Interviewer: The target is the acid stress-induced BolA-like protein IbaG/YrbA from Gammaproteobacteria: MSADEVKALLEQALPDTTFEVEGGGAKFSVRAIGDIFAGKRPVQRQQTIYGVLNDKIASGEIHAVTMALFTPDEWSAQEN

The starting binder is this nanobody: EVQLVESGGGLVQAGGSLGLSCSASGLIFSRGLDGWYRQAPGKQREFVARILGASSTKYADTVKGRFTISRDNAKNTVYLQMNSLKPEDTAVYYCSSLTMARRRYWGQGTLVTVSS

This is the structural model for those sequences.
């Protein structure tokens, strides 16, 4: 799969969350900012993403996904 | 080069309405955390409103119910509709975008003056 295809799946399922996806083939890196992560522990945030991608993981189209998942407040507080 | 340009500021009587817009070049609004901030004379810049994704919005308590943020992706433009304006809303209003690369951009600001 391409990074653009993974991003499209995520955006379609979670339209109020903003994504950046890098990678290709079967290995991807996902960065996301969304209110959906508020009040969730890191494992719960990851499960939200896995829930969207589970069919592609089961089919073997995705083997590895690394994730950085933030609320808008968390993202705003970070310095570059 | 990234450029954010605000427009729509001016003088308005208390109780009135004013619409601000912010056009961007060099970045795409729907791909970041976009919003409005304001700075009144002698005060620090404060958060007003932000929009994320398709329709997720947040407002400062002081403007909630009176201001509405929106975005037109086709025009790459973010808006702030300000209703029921008060003298304490007088400020320079700045549009902002915080990108997914953790880089924040600012417009040069537009002055809104609310007279009693």
């Amino acid at each position: 799969m391409s990074a653009d295809e993974v991003k499209a799946l995520l955006e379609q399922a979670l339209p109020d969350t903003t994504f950046e996806v890098e990678g290709g083939g079967a290995k991807f890196s996902v960065r996301a900012i969304g209110d959906i992560f508020a009040g969730k522990r890191p494992v719960q945030r990851q499960q939200t993403i896995y829930g969207v991608l589970n069919d592609k993981i089961a089919s073997g189209e995705i083997h590895a996904v690394t994730m950085a998942l933030f609320t808008p407040d968390e993202w705003s507080a970070q310095e570059n | 080069e990234v450029q954010l340009v605000e427009s729509g500021g001016g003088l308005v009587q208390a109780g009135g309405s004013l619409g601000l817009s912010c056009s961007a070049s060099g970045l795409i609004f729907s791909r970041g955390l976009d919003g409005w901030y304001r700075q009144a004379p002698g005060k620090q810049r404060e958060f007003v409103a932000r929009i994320l994704g398709a329709s997720s919005t947040k407002y400062a308590d002081t403007v909630k119910g009176r201001f509405t943020i929106s975005r037109d992706n086709a025009k790459n433009t973010v808006y702030l509709q300000m209703n029921s304006l008060k003298p304490e809303d007088t400020a320079v209003y700045y549009c902002s975008s915080l990108t997914m690369a953790r880089r924040r951009y600012w417009g040069q600001g537009t002055l809104v003056t609310v007279s009693s």

Where do they meet?

Designer: The nanobody's CDR loops cover target strand residues 18–20, 31 and 33, the loop around Asp16, helical Lys7 and Asp35, and the stretch from Pro72 to Asn80. Numbering is sequential along each chain, not an antibody scheme. Every structure and binding effect here comes from computation, not experiment.

Interviewer: Does Ser55→Arg in CDR2 improve binding?

Designer: No, predicted binding is worse. The serine side chain hydrogen-bonds to target Asp16, whereas arginine forms a salt bridge there and keeps the backbone bond. Binder Ser56 stops resting against Asp16, so the longer side chain may disturb the local fit.

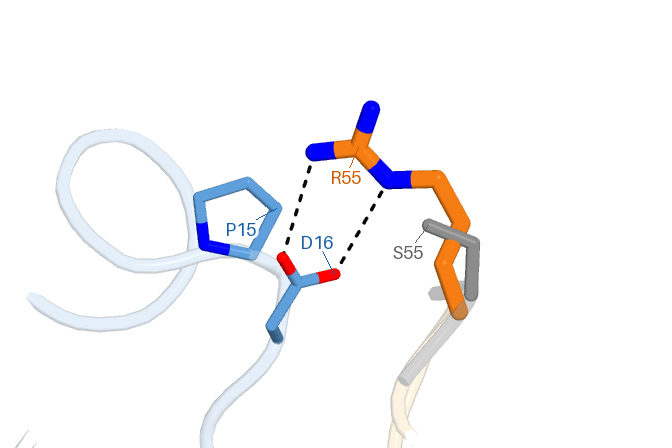
Ser55→Arg, with the old side chain gray, the new one orange, and target Pro15 and Asp16 blue. Throughout, dashed lines are the polar contacts of just the one model drawn; the text goes by what most predictions agree on, which may be fewer bonds.

Interviewer: If the starting design acquires Arg102→Ala in CDR3, which way does binding move?

Designer: Upward, the prediction says, making this the reference that later replacements build on. Arginine hydrogen-bonds to target Gln78 but sits near target Arg31, another positive charge. Alanine presumably relieves that repulsion, while still touching target Trp75 and Gln78 and gaining a backbone hydrogen bond to Asn80.

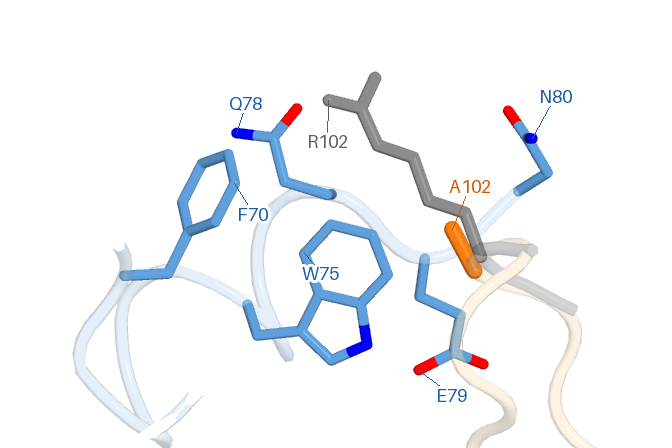
Arg102→Ala beside target Trp75, Gln78 and Asn80.

Interviewer: How does Leu33→Ala + Arg50→Val affect the bound state?

Designer: It is strongly destabilised in the model, with no reliable pose. Both original residues lean on target Pro72, and Arg50 forms a salt bridge with target Asp35. Shortening both probably strips away that support.

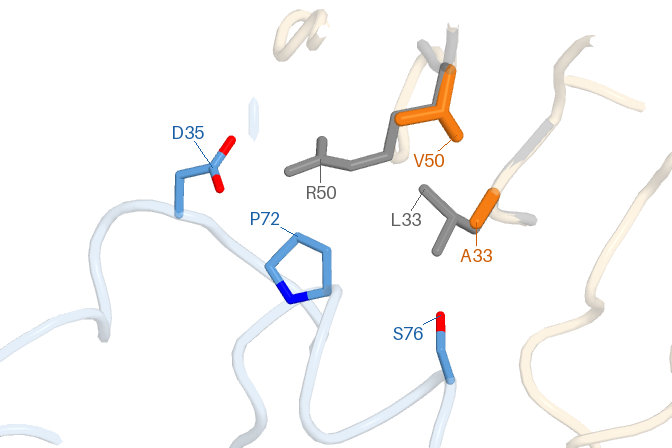
Leu33→Ala + Arg50→Val overlaid on the reference pose, near target Asp35 and Pro72.

Interviewer: With Leu98→Tyr in CDR3, is the complex more or less stable?

Designer: Far less stable, by prediction. Leucine nestles against target Trp75, Ser76 and Glu79. The variant cannot be placed confidently, so a poor fit for the larger ring is only an inference.

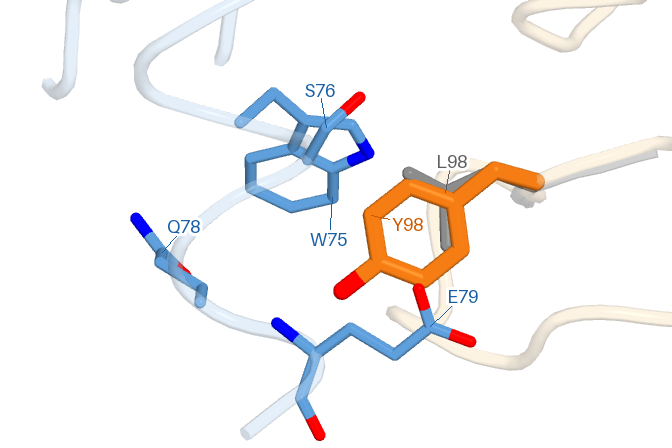
Leu98→Tyr beside target Trp75, Ser76 and Glu79.

Interviewer: What do you anticipate from Ser30→Ala + Thr99→Met?

Designer: A steep decline in computed binding. Binder Ser30 only grazes target Thr18, and Thr99 bonds to target Trp75 through its backbone. Those contacts don't explain the loss, and the new arrangement is uncertain.

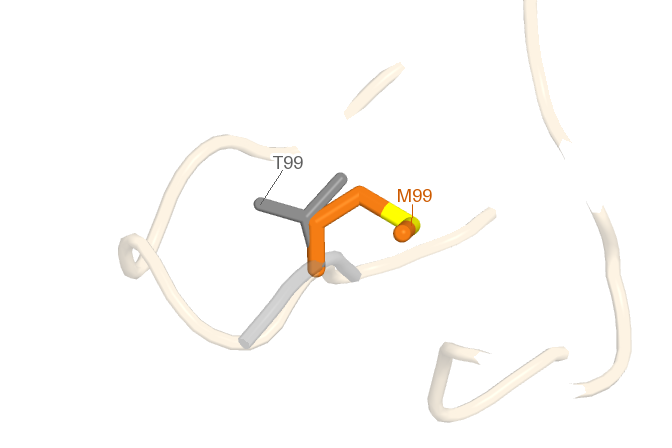
Thr99→Met, with no target residue close enough to draw.

Interviewer: Suppose I order Arg50→Asn + Ser55→Asn. Is it better or worse than the reference?

Designer: Much worse; predicted binding drops, and no convincing pose emerges. Neutral asparagine cannot reproduce Arg50's salt bridge to target Asp35, and may not match Ser55's bonding to target Asp16. Either could be responsible.

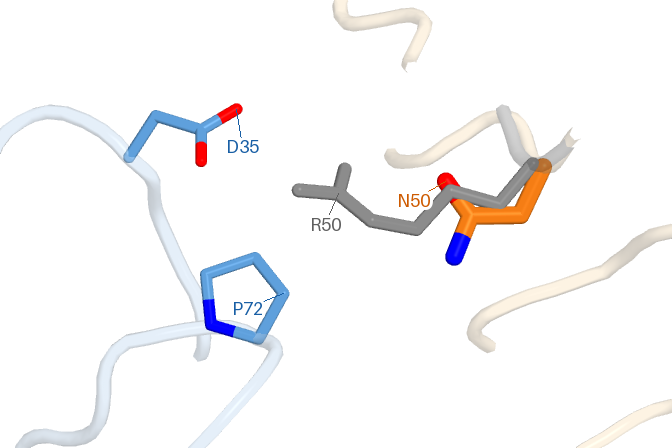
Arg50→Asn overlaid on the reference pose, near target Asp35 and Pro72.

Interviewer: Does Leu33→Tyr + Met100→Glu help?

Designer: No, modelled binding is far worse, with the placement unresolved. Binder Leu33 touches target Pro72, while Met100 spreads across target Thr18, Phe19, Glu20, Arg31 and Ile33. Tyrosine may crowd the proline, and glutamate may bury a charge near Glu20.

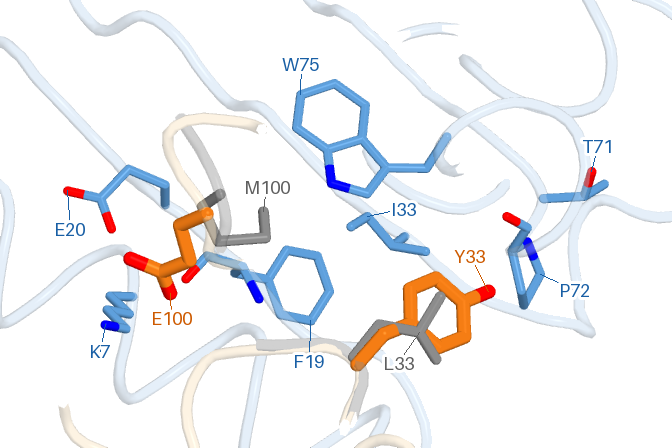
Leu33→Tyr + Met100→Glu overlaid on the reference pose, near target Glu20, Ile33 and Pro72.

Interviewer: Where does binding go with Arg31→Asn + Leu52→Ile?

Designer: Upward in the prediction, and both enter the reference. In CDR1, asparagine hydrogen-bonds to target Lys7, where arginine puts like charges together. In CDR2, isoleucine keeps leucine's contact with target Ile33 and adds Thr18. Both plausibly help, but this design cannot separate them.

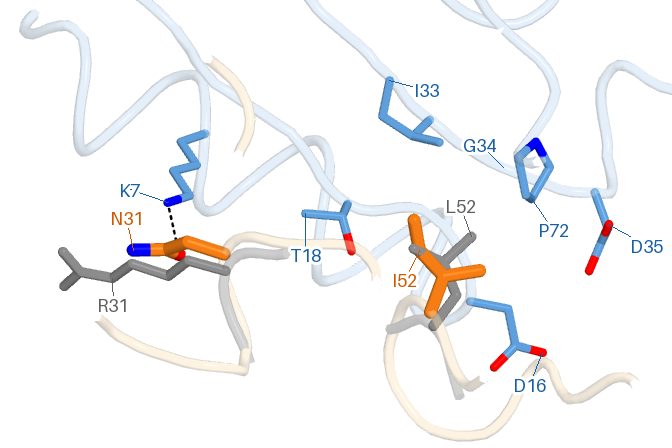
Arg31→Asn + Leu52→Ile beside target Lys7, Thr18 and Ile33.

Interviewer: How would you characterise the impact of Asp34→Asn + Ala101→Ser?

Designer: The modelled bound state is stabilised, so both carry forward. Binder position 34 has no steady target contact either way. Position 101 trades a backbone hydrogen bond to target Asn80 for glancing contact with Trp75 and Asn80. The contacts leave this gain unexplained.

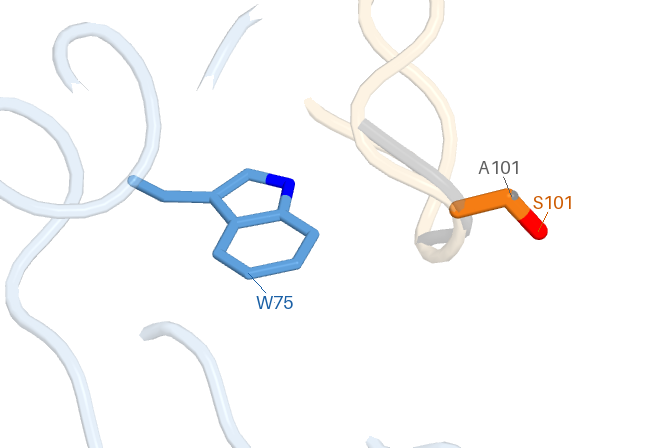
Ala101→Ser beside target Trp75.

Interviewer: Would Asn31→Trp + Leu98→Thr make the complex more or less stable?

Designer: Much less stable, as computed. Tryptophan gives up the hydrogen bond to target Lys7 and merely brushes Thr18. The shorter threonine keeps target Trp75 but loses Ser76 and Glu79. Binder Ala102 also loses its backbone bond to target Asn80.

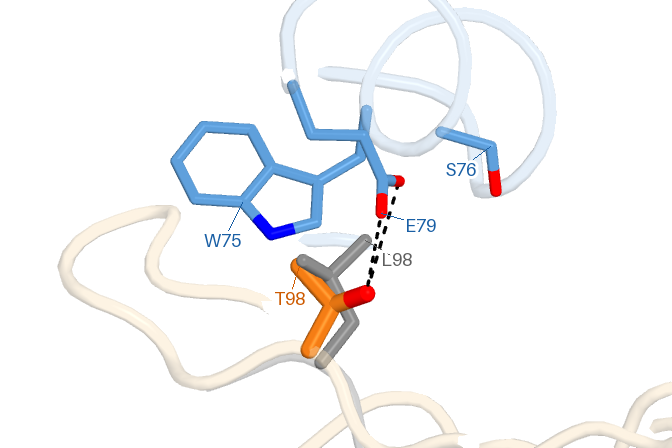
Leu98→Thr beside target Trp75, Ser76 and Glu79.

Interviewer: What outcome do you expect from Arg50→Tyr?

Designer: A large predicted decline. Tyrosine keeps target Pro72, reaches Ser76 and hydrogen-bonds to Asp73, but forfeits the Asp35 salt bridge. Hydrogen bonds to target Lys7, Thr18 and Pro15 also vanish, suggesting that the arginine helps position the whole binder.

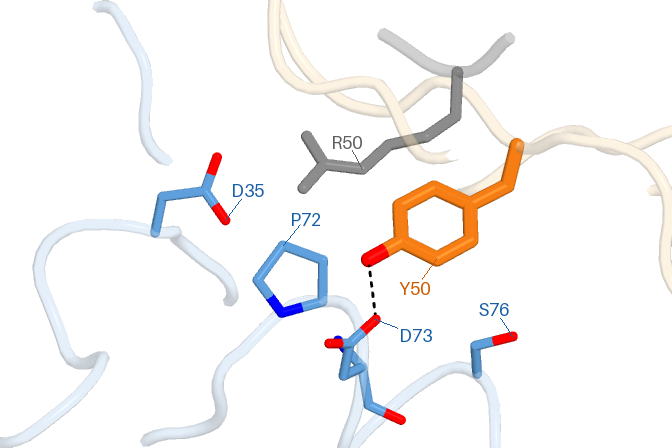
Arg50→Tyr beside target Asp35, Pro72, Asp73 and Ser76.

Interviewer: Does a Ser55→Trp + Leu98→Phe variant bind better or worse?

Designer: Far worse, the model suggests, and it offers no trustworthy pose. Bulky rings may fit neither serine's place at target Asp16 nor leucine's against target Trp75.

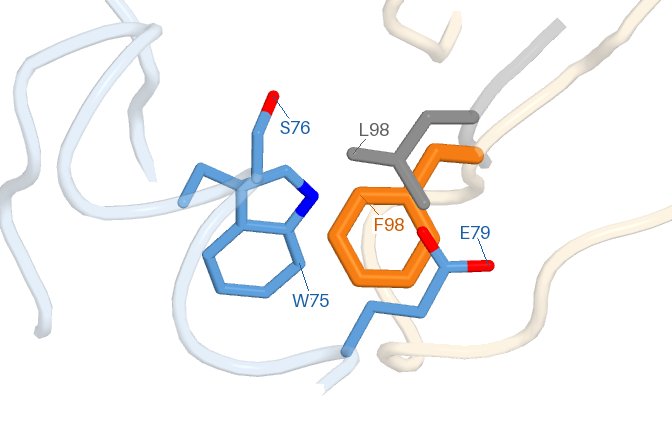
Leu98→Phe beside target Trp75, Ser76 and Glu79.

Interviewer: Does Gly53→Asp in CDR2 strengthen binding?

Designer: No, expected binding falls sharply, and the geometry is uncertain. Glycine's backbone hydrogen-bonds to target Thr18, and that close approach may leave little room for a side chain.

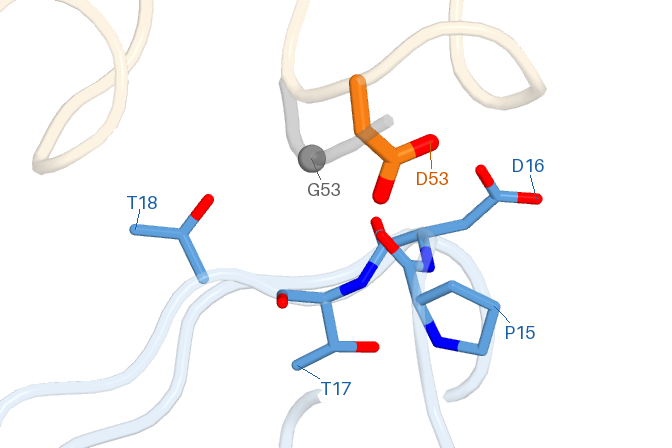
Gly53→Asp overlaid on the reference pose, near target Asp16 and Thr18.

Interviewer: If the reference takes Gly53→Asn + Ala102→His, which way does binding move?

Designer: Sharply downward, by prediction. Asparagine bonds to the target's Asp16 backbone in place of glycine's bond to Thr18, and links to target Pro15 and Lys7 disappear. Histidine adds contact with target Glu79 but lacks alanine's backbone bond to Asn80. Their shares of the loss are unknown.

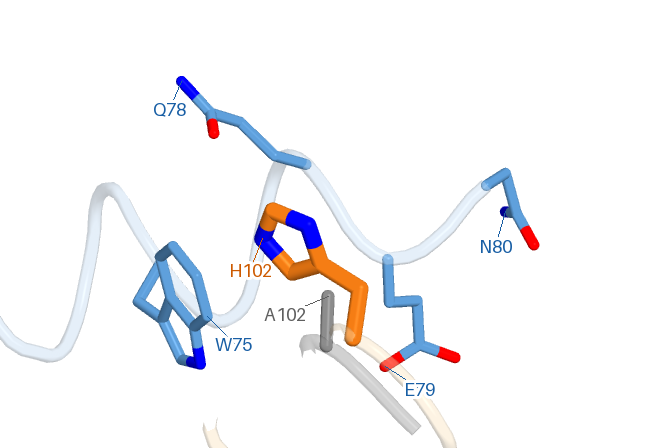
Ala102→His beside target Trp75, Gln78, Glu79 and Asn80.

Interviewer: What does Ser30→Pro + Leu98→Arg do to the bound state?

Designer: It severely destabilises the computed complex, leaving no dependable pose. Proline may distort CDR1 where serine skims target Thr18, while arginine puts a long, charged chain in leucine's place against target Trp75.

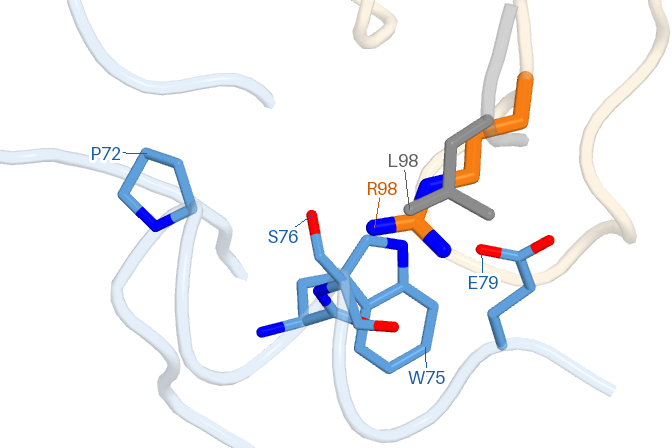
Leu98→Arg overlaid on the reference pose, near target Trp75, Ser76 and Glu79.

Interviewer: Is the complex more or less stable with Ile52→Leu?

Designer: Less stable in the model. This reversal isolates position 52 and supports isoleucine's own contribution. Both isomers touch target Thr18 and Ile33 here, so the contacts don't explain the difference; isoleucine's branching may simply fit better.

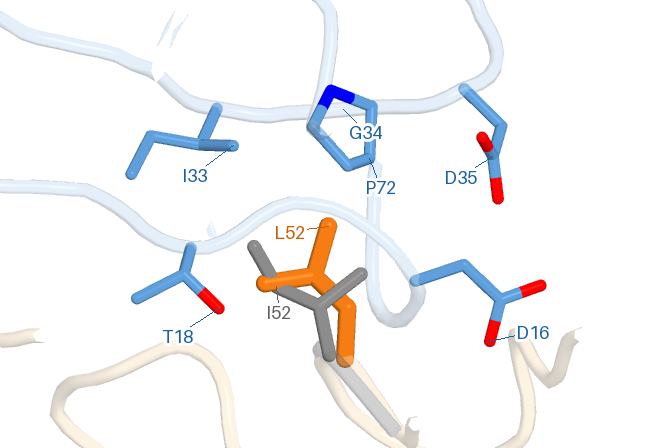
Ile52→Leu beside target Thr18 and Ile33.

Interviewer: What would you anticipate for Ser56→Tyr in CDR2?

Designer: A large decline in predicted binding. Tyrosine retains serine's contact with target Asp16 and hydrogen bond to Asp35. However, binder Arg50 switches its salt bridge from target Asp35 to Asp73, and binder Ser55 loses its side-chain bond to Asp16. The ring seems to displace its neighbours.

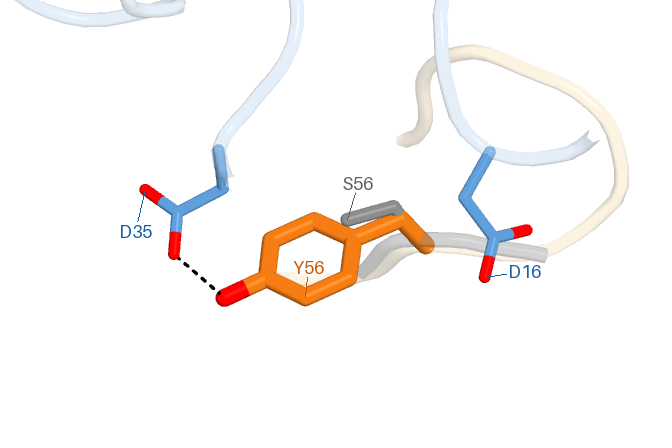
Ser56→Tyr beside target Asp16 and Asp35.

Interviewer: If I order Ser55→Tyr + Leu98→His, do I get better or worse binding?

Designer: Much worse is predicted, with no clear docking arrangement. The rings probably disrupt serine's hydrogen bonding to target Asp16, leucine's fit against target Trp75, or both.

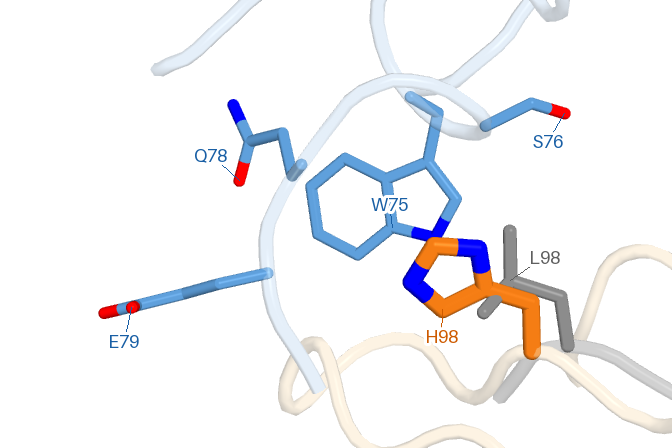
Leu98→His beside target Trp75, Ser76 and Glu79.

Interviewer: Which design is best overall?

Designer: The one carrying Arg31→Asn + Asp34→Asn + Leu52→Ile + Ala101→Ser + Arg102→Ala. Its interface is confidently modelled, and it is predicted to bind far better than the start: EVQLVESGGGLVQAGGSLGLSCSASGLIFSNGLNGWYRQAPGKQREFVARIIGASSTKYADTVKGRFTISRDNAKNTVYLQMNSLKPEDTAVYYCSSLTMSARRYWGQGTLVTVSS

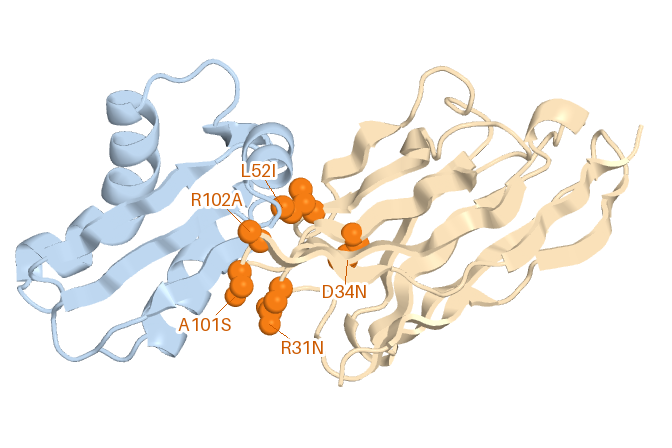
The final complex, with the target pale blue, the binder pale orange, and side chains differing from the start as orange spheres.

Interviewer: So what does this target want from a binder?

Designer: The predictions favour a compact CDR2, with Gly53, Ala54, Ser55 and Ser56 hydrogen-bonding to target Pro15, Asp16, Thr18 and Asp35, and binder Arg50 pairing with Asp35. They favour nonpolar, non-aromatic side chains for packing: Ile52 against target Thr18 and Ile33, and Leu98 against target Trp75. Binder Leu33 and Met100 appear to serve similarly, though they change only in paired replacements. Binder Lys58 and Arg104 form salt bridges with target Asp73 and Glu79, of untested importance.

They also favour a neutral polar residue at binder position 31 and a small one at 102. They disfavour positive charge near target Lys7 and Arg31, added bulk at binder positions 53, 55 and 56, and new contacts that cost the existing hydrogen bonds around CDR2.